Design review: a nanobody against a TetR/AcrR family regulator from Streptomyces

Trp90 is the most distinctive residue of this site: a large, flat aromatic side chain on a helix of the target, with Gly89 beside it and the positively charged Arg93 close by. The target is a TetR/AcrR family transcriptional regulator from unclassified Streptomyces, and the sequence used here may be only one domain of it. Around Trp90 the site offers three kinds of surface. One is largely nonpolar, with Val69, Ala73, Ala85 and Val86, and polar Gln72 among them. The second is a small-residue stretch, Gly76, Gly77 and Ala78, ending at Asp79. The third is charged, with Asp173, Glu174 and Asp181 on the acidic side and Arg184 on the basic side.

The binder is a nanobody, numbered sequentially along the chain shown. The structures and the outcomes below all come from computation; no experiment has yet tested any of these effects.

Target sequence: MPTARESLLDAAHEAVSTRPWTGVRMVELAASAGVSRQTLYNEFGNKDGLGRALVHHRVEGFLRGAAAVAAQAVRGGADPPTGLAVAAGWMLRTIGGEPIVRCALTGCWTGRMPPAARGEPGTPQELADELLRRLVAALAADAARAELLHLACDAGLRLALSYVVVPVPGAEDEACTRIHDVTRALL

Starting binder sequence: EVQLQASGGGLVQPGGSLRLSCAASGITSGILLMSWYRQAPGKQREVVATIFRNGKISYQDSVEGRFTISRDMAKNTVYLQMNSLKPEDTAVYFCNAYVLGENFGIYWGQGTQVTVSS

Folding the sequences together gives this model.
Amino acid sequence: MPTARESLLDAAHEAVSTRPWTGVRMVELAASAGVSRQTLYNEFGNKDGLGRALVHHRVEGFLRGAAAVAAQAVRGGADPPTGLAVAAGWMLRTIGGEPIVRCALTGCWTGRMPPAARGEPGTPQELADELLRRLVAALAADAARAELLHLACDAGLRLALSYVVVPVPGAEDEACTRIHDVTRALL
Amino acid sequence: EVQLQASGGGLVQPGGSLRLSCAASGITSGILLMSWYRQAPGKQREVVATIFRNGKISYQDSVEGRFTISRDMAKNTVYLQMNSLKPEDTAVYFCNAYVLGENFGIYWGQGTQVTVSS
Repeated sequence: MPTARESLLDAAHEAVSTRPWTGVRMVELAASAGVSRQTLYNEFGNKDGLGRALVHHRVEGFLRGAAAVAAQAVRGGADPPTGLAVAAGWMLRTIGGEPIVRCALTGCWTGRMPPAARGEPGTPQELADELLRRLVAALAADAARAELLHLACDAGLRLALSYVVVPVPGAEDEACTRIHDVTRALL
Repeated sequence: EVQLQASGGGLVQPGGSLRLSCAASGITSGILLMSWYRQAPGKQREVVATIFRNGKISYQDSVEGRFTISRDMAKNTVYLQMNSLKPEDTAVYFCNAYVLGENFGIYWGQGTQVTVSS
């Protein structure tokens, strides 16, 4: 069962999918999550606190999700270029429902999303670096493999992020194939 | 639900040939790629050949030139033609599919044994 905190964050995420953050009311979120207003204030303090928690939650979930898909692929026997391509496919499928993550990755925060807090969730460069670190860790069997993979995975990830930021509609499988080919060519 | 069924394994002499097939069902759209993997006794599973949706193909170096991956889109089936088989090709062979869309996921077929022995 989800915690009250998780239920509130899910309700907040759903709300920003349908209306701007400025139009999201704390009392409505509490009702949607099936919790009291007191519980909401205890968890987040105020709307700014809820907004910061929501941004952190979505960004962390995206980073963790991409790494998990790569790890699953490699545990099943995939080579690193294939593992990266599958993780890229997951990212391209997932980003459409993640407007907050898109803002974090581009640094282009709209008035429709919770405002970015100072130093959170980090700059786009910091997030890309963290994602690279997680993907290399997921794809490599050990520290020696991780070092060898780093350049190739960096190039492949940057190409993947290009498609996340500037999508080519209907070409997701071609993008993943290209990411695979670039990554493999640099190994 | 997505299911993969691999078949075509068997016992063959060195230099012989086998053709493996892997039929996919329950996939409505969005296959990104399909691959053949193998696992020899006491070894980790390794990718052997991959075919992407756009038709691009990749092979493990040790099988390139001897193995050919292909597909029949009408039957949702991928094949692995294995020629010039060697004892070191002995393994359980698995197919998988990476699927985007509503059935997003990584799906595995049951293994089929290939034994190359004189």

In the starting model, the binder's CDR3 covers the nonpolar part of the site. Its Tyr98 lies against target Ala73 and Val86, Leu100 against Gly89, Phe104 against Trp90, and Ile106 against Gln72. CDR2 faces the charged part: Arg53 pairs with Asp173, Lys56 pairs with Asp181, and Phe52 rests on Thr177 and His180. Framework residues Tyr37, Arg45, Val47 and Trp108 line the stretch from Gly76 to Asp79. This is the first working design, and each trial is compared with the working design of its moment.

Trial 1 makes one mutation, G105K, in CDR3. In simulations of the complex with the target, this variant is predicted to bind far more favorably than the working design. Neither the old glycine nor the new lysine has a steady contact with the target, so the side chain itself does not explain the gain. The changes lie elsewhere: the binder's Leu100 now reaches Trp90, Phe104 trades Trp90 for Gln72, and Asp61 forms a salt bridge with Arg184, while Leu32 loses Cys176. G105K is carried forward.

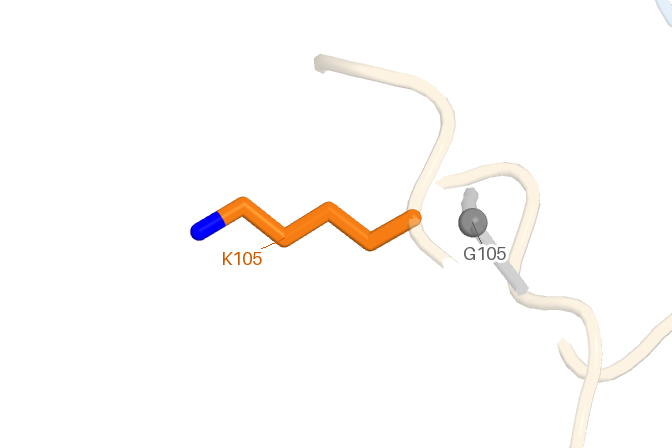
Close-up of G105K, with the old side chain in gray and the new one in orange; the target, colored blue in these views, has no residue near enough to be drawn. Here and below, any dashes link polar atoms that lie close in one sampled model; the text counts only contacts that most of the models share.

Trial 2 makes the mutation S58R in CDR2. The variant is predicted to show far weaker binding than the working design. Ser58 hydrogen-bonds to the target's Arg184. Arg58 gives that up, lies against His180 and forms a salt bridge with Asp181, while the binder's own Lys56 loses Asp181 and pairs with Glu174 instead. The likely problem is charge: the mutation adds a positive group where serine had been meeting a positive residue. The working design keeps Ser58.

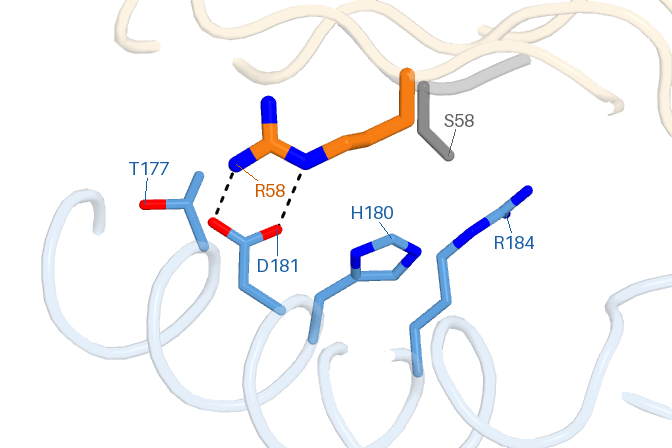
Close-up of S58R, with target residues Thr177, His180, Asp181 and Arg184.

Trial 3 makes the mutation R53K, also in CDR2. This variant is predicted to show essentially unchanged binding. Arg53 both packs against the target's Asp173 and forms a salt bridge with it; Lys53 keeps the packing but not the salt bridge. Lysine carries the same positive charge, which may be why so little changes beside an acidic residue. With no gain to show, the mutation is not adopted, and Arg53 stays.

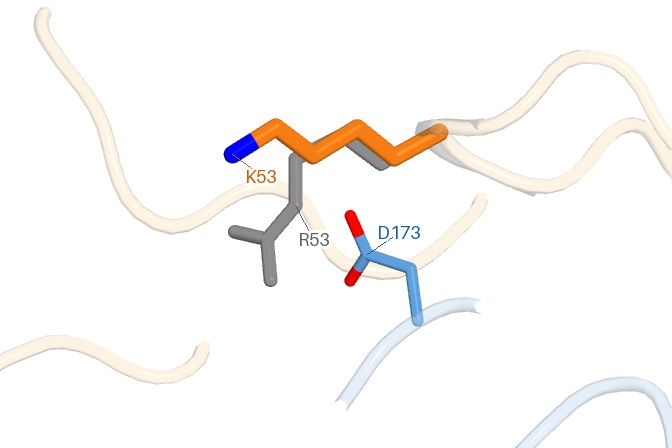
Close-up of R53K, with target residue Asp173.

Trial 4 makes the mutation G30S in CDR1. Its predicted effect on the binder's hold on the target is a plainly tighter one. As at position 105, neither the old residue nor the new one has a steady contact with the target. Other binder residues do gain some: Leu32 and Phe52 both pack against Cys176, and Arg53 adds a salt bridge with Glu172. These contacts fit the better result, though they do not show how the serine brings them about. G30S joins the working design.

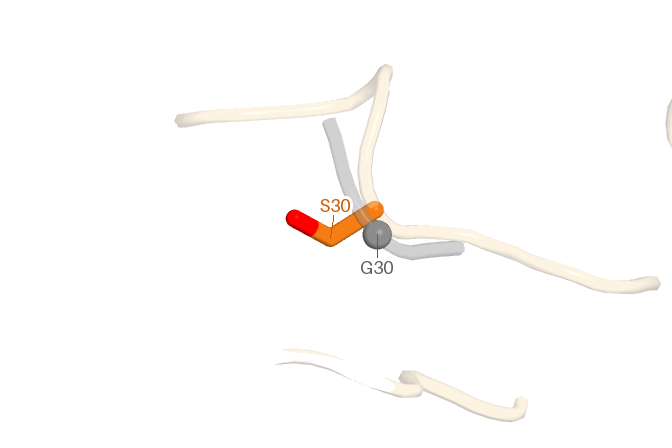
Close-up of G30S, where no target residue is near enough to be drawn.

Trial 5 combines S58R/Y98Q/K105H, one mutation in CDR2 and two in CDR3. Should these be made, recognition of the target is expected to deteriorate badly. In the working design Ser58 hydrogen-bonds to Arg184, Tyr98 packs against Ala73 and Val86, and Lys105 only grazes Gln72. The model of the variant is too uncertain for its new contacts to be read. S58R was already predicted to be strongly unfavorable alone in trial 2, so it may account for much of the loss; what the other two contribute cannot be separated. None of the three is kept.

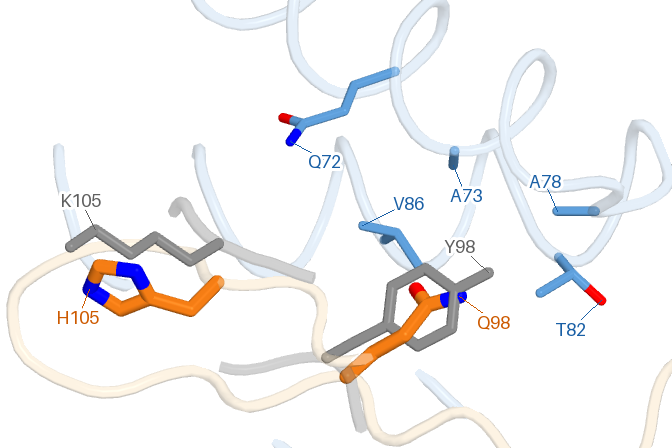
Close-up of Y98Q and K105H, with target residues Gln72, Ala73, Ala78, Thr82 and Val86.

Trial 6 combines K56H/V99D/N103E, one mutation in CDR2 and two in CDR3. For the binder in complex with the target, this is predicted to be an affinity-enhancing change, of plain size. Lys56 packs against Thr177 and forms a salt bridge with Asp181. His56 keeps the packing and meets Asp181 through a hydrogen bond instead. Residues 99 and 103 have no steady contact before or after. Elsewhere Phe52 swaps Cys176 for Ala85, Leu33 loses Val86, and Arg53 loses its salt bridge with Glu172. Gains and losses are mixed, so the contacts do not settle why the variant does better, and the three mutations cannot be credited separately. All three are carried forward together.

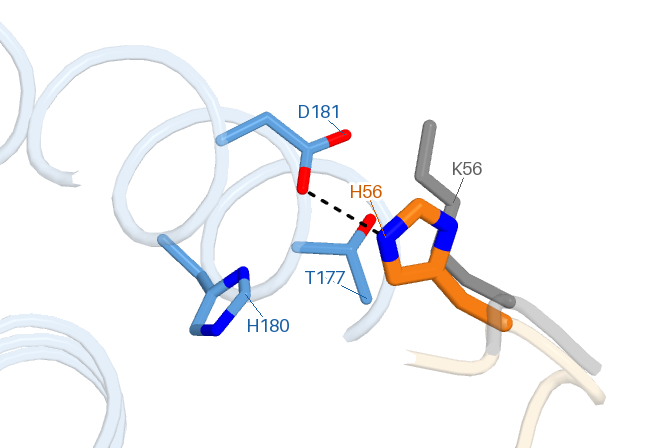
Close-up of K56H, with target residues Thr177, His180 and Asp181.

Trial 7 combines H56F/Y98S/L100Y. In simulations of the complex with the target, this variant is predicted to bind far less favorably than the working design. His56 has its hydrogen bond to Asp181, Tyr98 its packing on Ala73 and Val86, and Leu100 its packing on Gly89 and Trp90 plus a backbone hydrogen bond to Arg93. The variant has no dependable model, so the fate of each contact is unknown. One plausible factor is that serine is far too small to replace tyrosine's nonpolar contact, but the trial does not isolate it. The working design is unchanged.

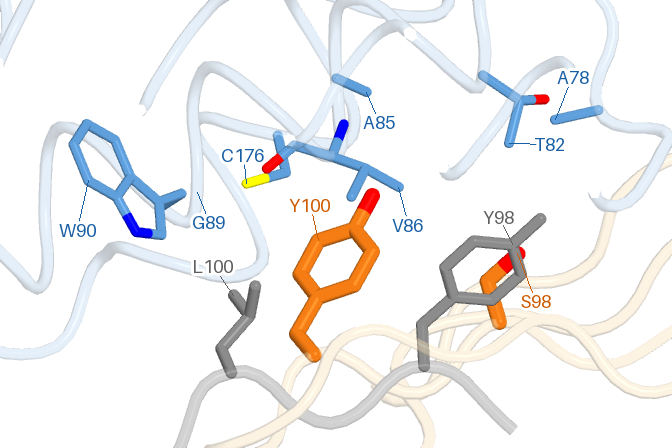
Close-up of Y98S and L100Y, with target residues including Ala78, Val86, Gly89, Trp90 and Cys176.

Trial 8 combines F52H/N54Y/Y98D. The variant is predicted to show much weaker binding than the working design. Phe52 packs against Ala85, Thr177 and His180, Asn54 against Asp173, and Tyr98 against Ala73 and Val86. Again the variant's placement is too unsure to interpret. Putting a charged aspartate where tyrosine meets alanine and valine is a reasonable suspect, though three changes at once leave the blame shared. None is adopted.

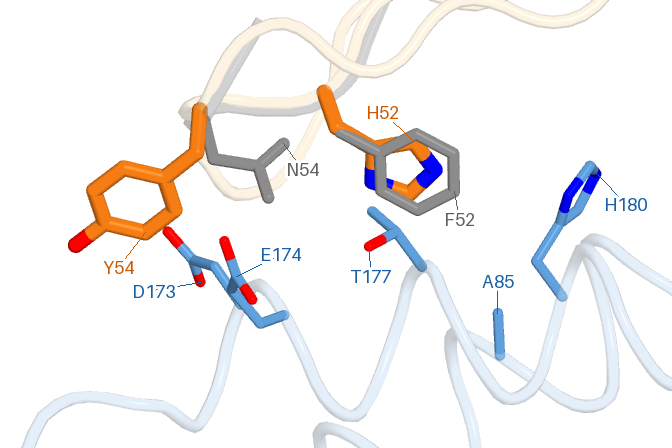
Close-up of F52H and N54Y, laid onto the earlier design's pose, with target residues Ala85, Asp173, Glu174, Thr177 and His180.

Trial 9 makes the single mutation L100W in CDR3. This variant is predicted to show poorer binding, by a plain margin. Leu100 packs against Gly89 and Trp90, and its backbone hydrogen-bonds to Arg93. Trp100 keeps that hydrogen bond and the Gly89 contact, and adds packing on Arg93 and Cys176, but it loses Trp90; Phe52 also loses Ala85. The bulkier ring probably fits this spot less well than leucine does. Leu100 remains.

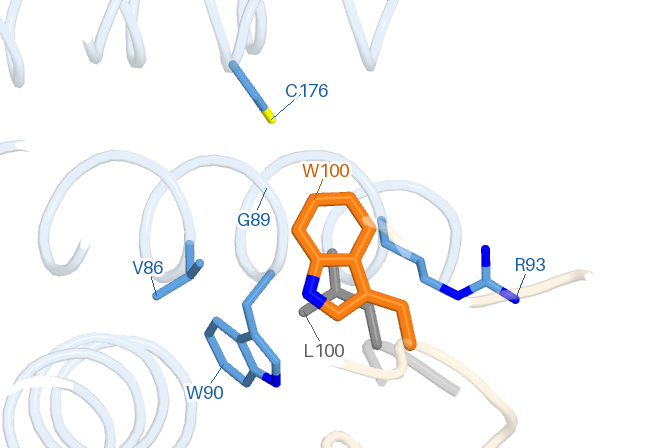
Close-up of L100W, with target residues Val86, Gly89, Trp90, Arg93 and Cys176.

Trial 10 combines Y59E/L100K/F104L. The predicted effect of the three together is a much looser hold on the target. Glu59 keeps the backbone hydrogen bond to Arg184 that Tyr59 makes. Leu104 keeps the packing of Phe104 on Val69, Gln72 and Val86, and its backbone gains a hydrogen bond to Gln72. Lys100, however, leaves Gly89 and Trp90 and sits close to Arg93, where like charges should repel. That is the clearest warning sign, but contacts of Leu32, Tyr37 and Arg45 also disappear, and the trial cannot assign the loss to one mutation. The working design stands.

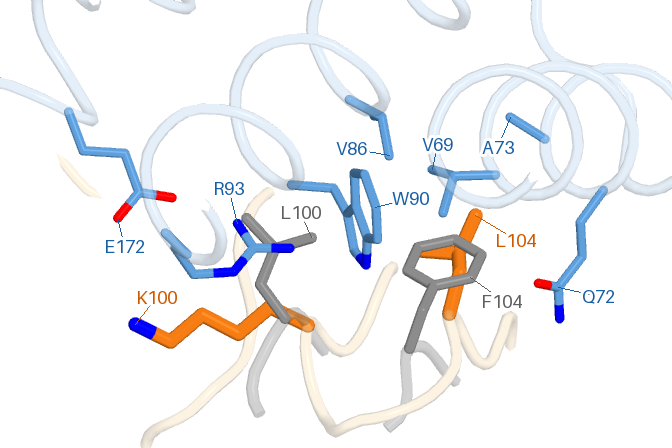
Close-up of L100K and F104L, with target residues including Val69, Gln72, Val86, Trp90 and Arg93.

Trial 11 makes the single mutation F104H in CDR3. Should it be made, recognition of the target is expected to deteriorate severely. Phe104 packs against Val69, Gln72 and Val86, whereas His104 holds only Val69. Histidine is smaller and more polar than phenylalanine, which probably suits this mostly nonpolar patch poorly. Phe104 stays.

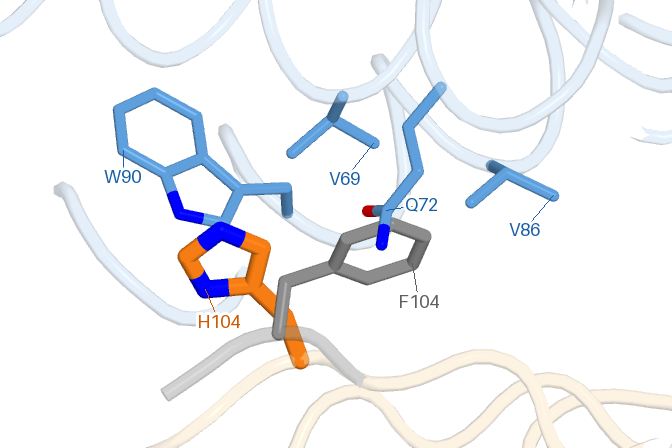
Close-up of F104H, with target residues Val69, Gln72, Val86 and Trp90.

Trial 12 combines L33R/S58N/L100R, spread over all three CDRs. For the binder in complex with the target, this is predicted to be a strongly affinity-reducing change. Leu33 has only marginal contact with Thr82 and Val86, Ser58 hydrogen-bonds to Arg184, and Leu100 covers Gly89 and Trp90 next to Arg93. The variant's pose is not reliable enough to show what replaces these. An arginine at position 100 would bring positive charge toward Arg93, a likely but unisolated cost. The working design is kept.

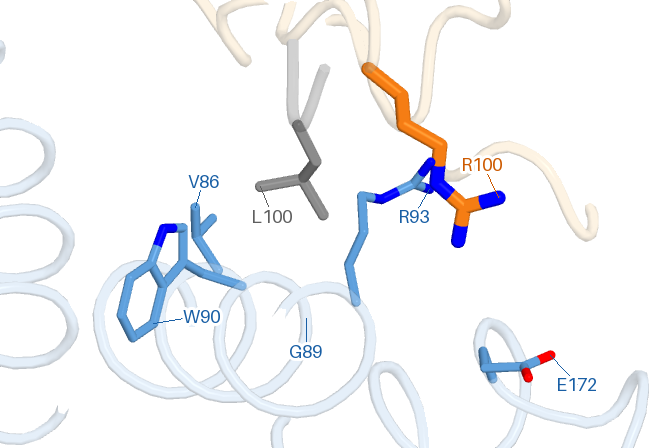
Close-up of L100R, laid onto the earlier design's pose, with target residues Val86, Gly89, Trp90, Arg93 and Glu172.

Trial 13 combines L32F/G101A/F104I. In simulations of the complex with the target, this variant is predicted to bind less favorably than the working design, by a plain margin. Phe32 keeps Val86 and Cys176, Ile104 keeps Val69, Gln72 and Val86, and the backbone of Ala101 gains a hydrogen bond to Arg93. The losses are in the framework: Arg45 no longer hydrogen-bonds to the backbone of Gly76, and Val47 loses Gly77 and Ala78. Those losses fit the outcome, but which mutation causes them is unclear. None is adopted.

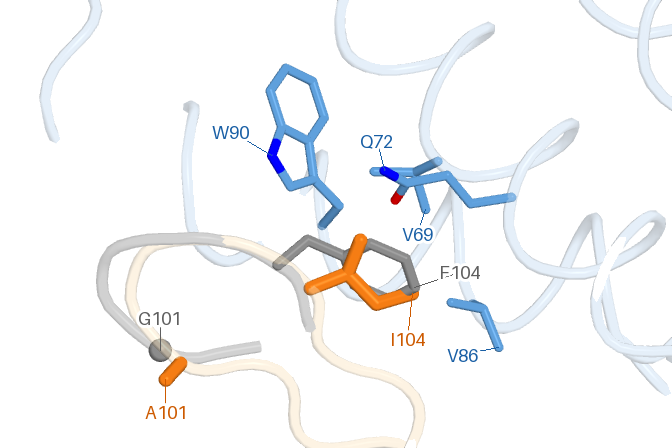
Close-up of G101A and F104I, with target residues Val69, Gln72, Val86 and Trp90.

Trial 14 makes the single mutation I106L near the end of CDR3. The variant is predicted to show far weaker binding than the working design. Ile106 packs against Gln72; Leu106 shifts to Gly76. Val47 loses its backbone hydrogen bond with Gly77 and its packing on Ala78, and Phe52 loses Ala85, despite new contacts from Leu33 and Tyr98. The two side chains are both nonpolar and equal in size, so the difference in branching probably matters here. Ile106 stays.

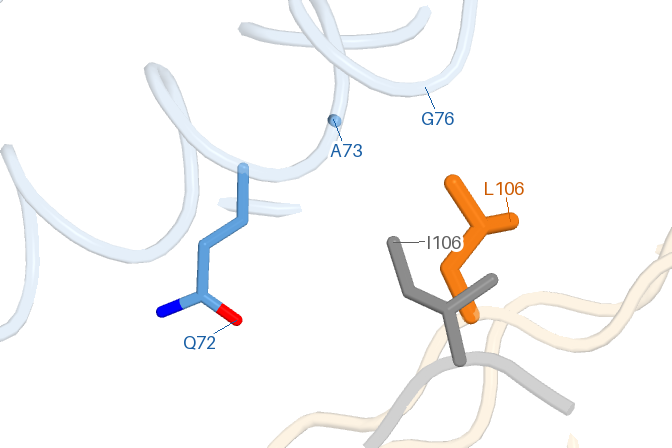
Close-up of I106L, with target residues Gln72, Ala73 and Gly76.

Trial 15 makes another mutation at the same position, I106V. This variant is predicted to show poorer binding, by a plain margin. Valine is one carbon smaller than isoleucine and only brushes Gln72. Val47 again loses Gly77 and Ala78, while Leu33 gains Thr82. The smaller side chain probably leaves the contact underfilled. Ile106 is retained.

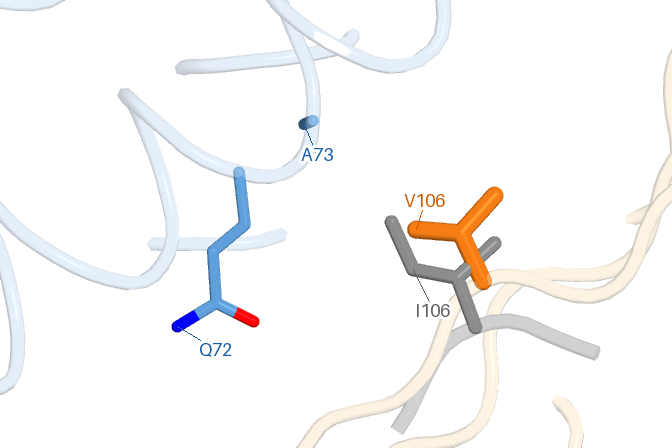
Close-up of I106V, with target residues Gln72 and Ala73.

Trial 16 combines R53K/N54S/F104L. The predicted effect of these mutations is a far looser hold on the target. Lys53 and Ser54 both still pack against Asp173, though the salt bridge from position 53 is gone. Leu104 gives up Val69 but keeps Gln72 and Val86, adding Ala73 and a backbone hydrogen bond to Gln72. Arg45 loses its hydrogen bond to the backbone of Gly76, and Glu64 its salt bridge with Arg184. R53K was nearly neutral in trial 3, in an earlier background, so suspicion falls more on the other two, without separating them. The working design is unchanged.

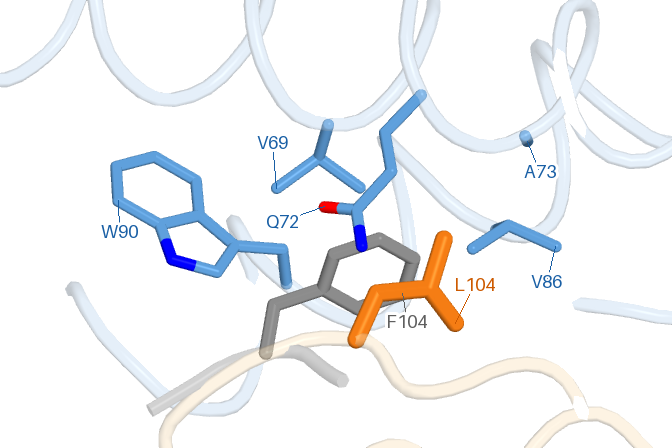
Close-up of F104L, with target residues Val69, Gln72, Ala73, Val86 and Trp90.

With the trials complete, the best design is the one reached in trial 6. It carries G30S, K56H, V99D, N103E and G105K, and is predicted to bind far better than the starting nanobody.

Final binder sequence: EVQLQASGGGLVQPGGSLRLSCAASGITSSILLMSWYRQAPGKQREVVATIFRNGHISYQDSVEGRFTISRDMAKNTVYLQMNSLKPEDTAVYFCNAYDLGEEFKIYWGQGTQVTVSS

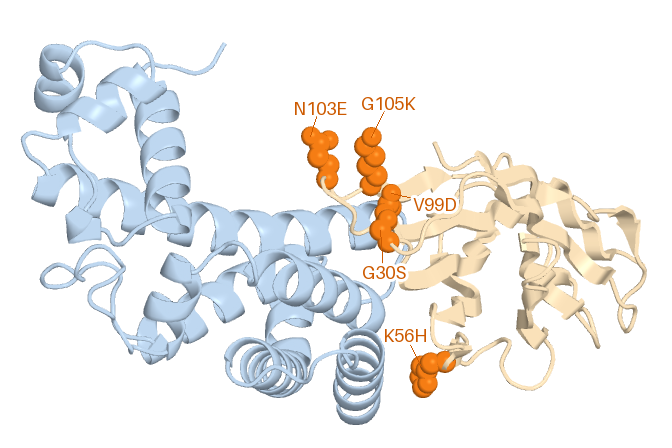
The whole final complex, with the target in pale blue, the binder in pale orange, and the side chains that differ from the start as orange spheres.

For this target, the predictions favor a nonpolar CDR3 that fits closely. Position 104 favors phenylalanine: histidine alone is predicted to be strongly unfavorable, and leucine and isoleucine appear only in combinations that do worse. Position 100 favors leucine, since tryptophan alone is predicted to cost affinity, and lysine, arginine and tyrosine all occur in poor combinations. Position 106 favors isoleucine over both leucine and valine. Tyr98 and Phe52 look worth keeping, although their replacements were never tried alone.

Facing the charged surface, position 53 wants a positive side chain opposite Asp173, and arginine and lysine are predicted to serve about equally when swapped alone. Position 58 favors a small polar serine near Arg184; asparagine there was tried only in a poor combination. Histidine at 56 meets Asp181 well enough in the best design, but its own share of the predicted gain is unknown. The main thing to avoid is added positive charge near Arg184, and probably near Arg93 too. Finally, positions 30 and 105 show that a residue without steady contact can still matter in the predictions, so such positions deserve a trial even when the model offers no clear reason.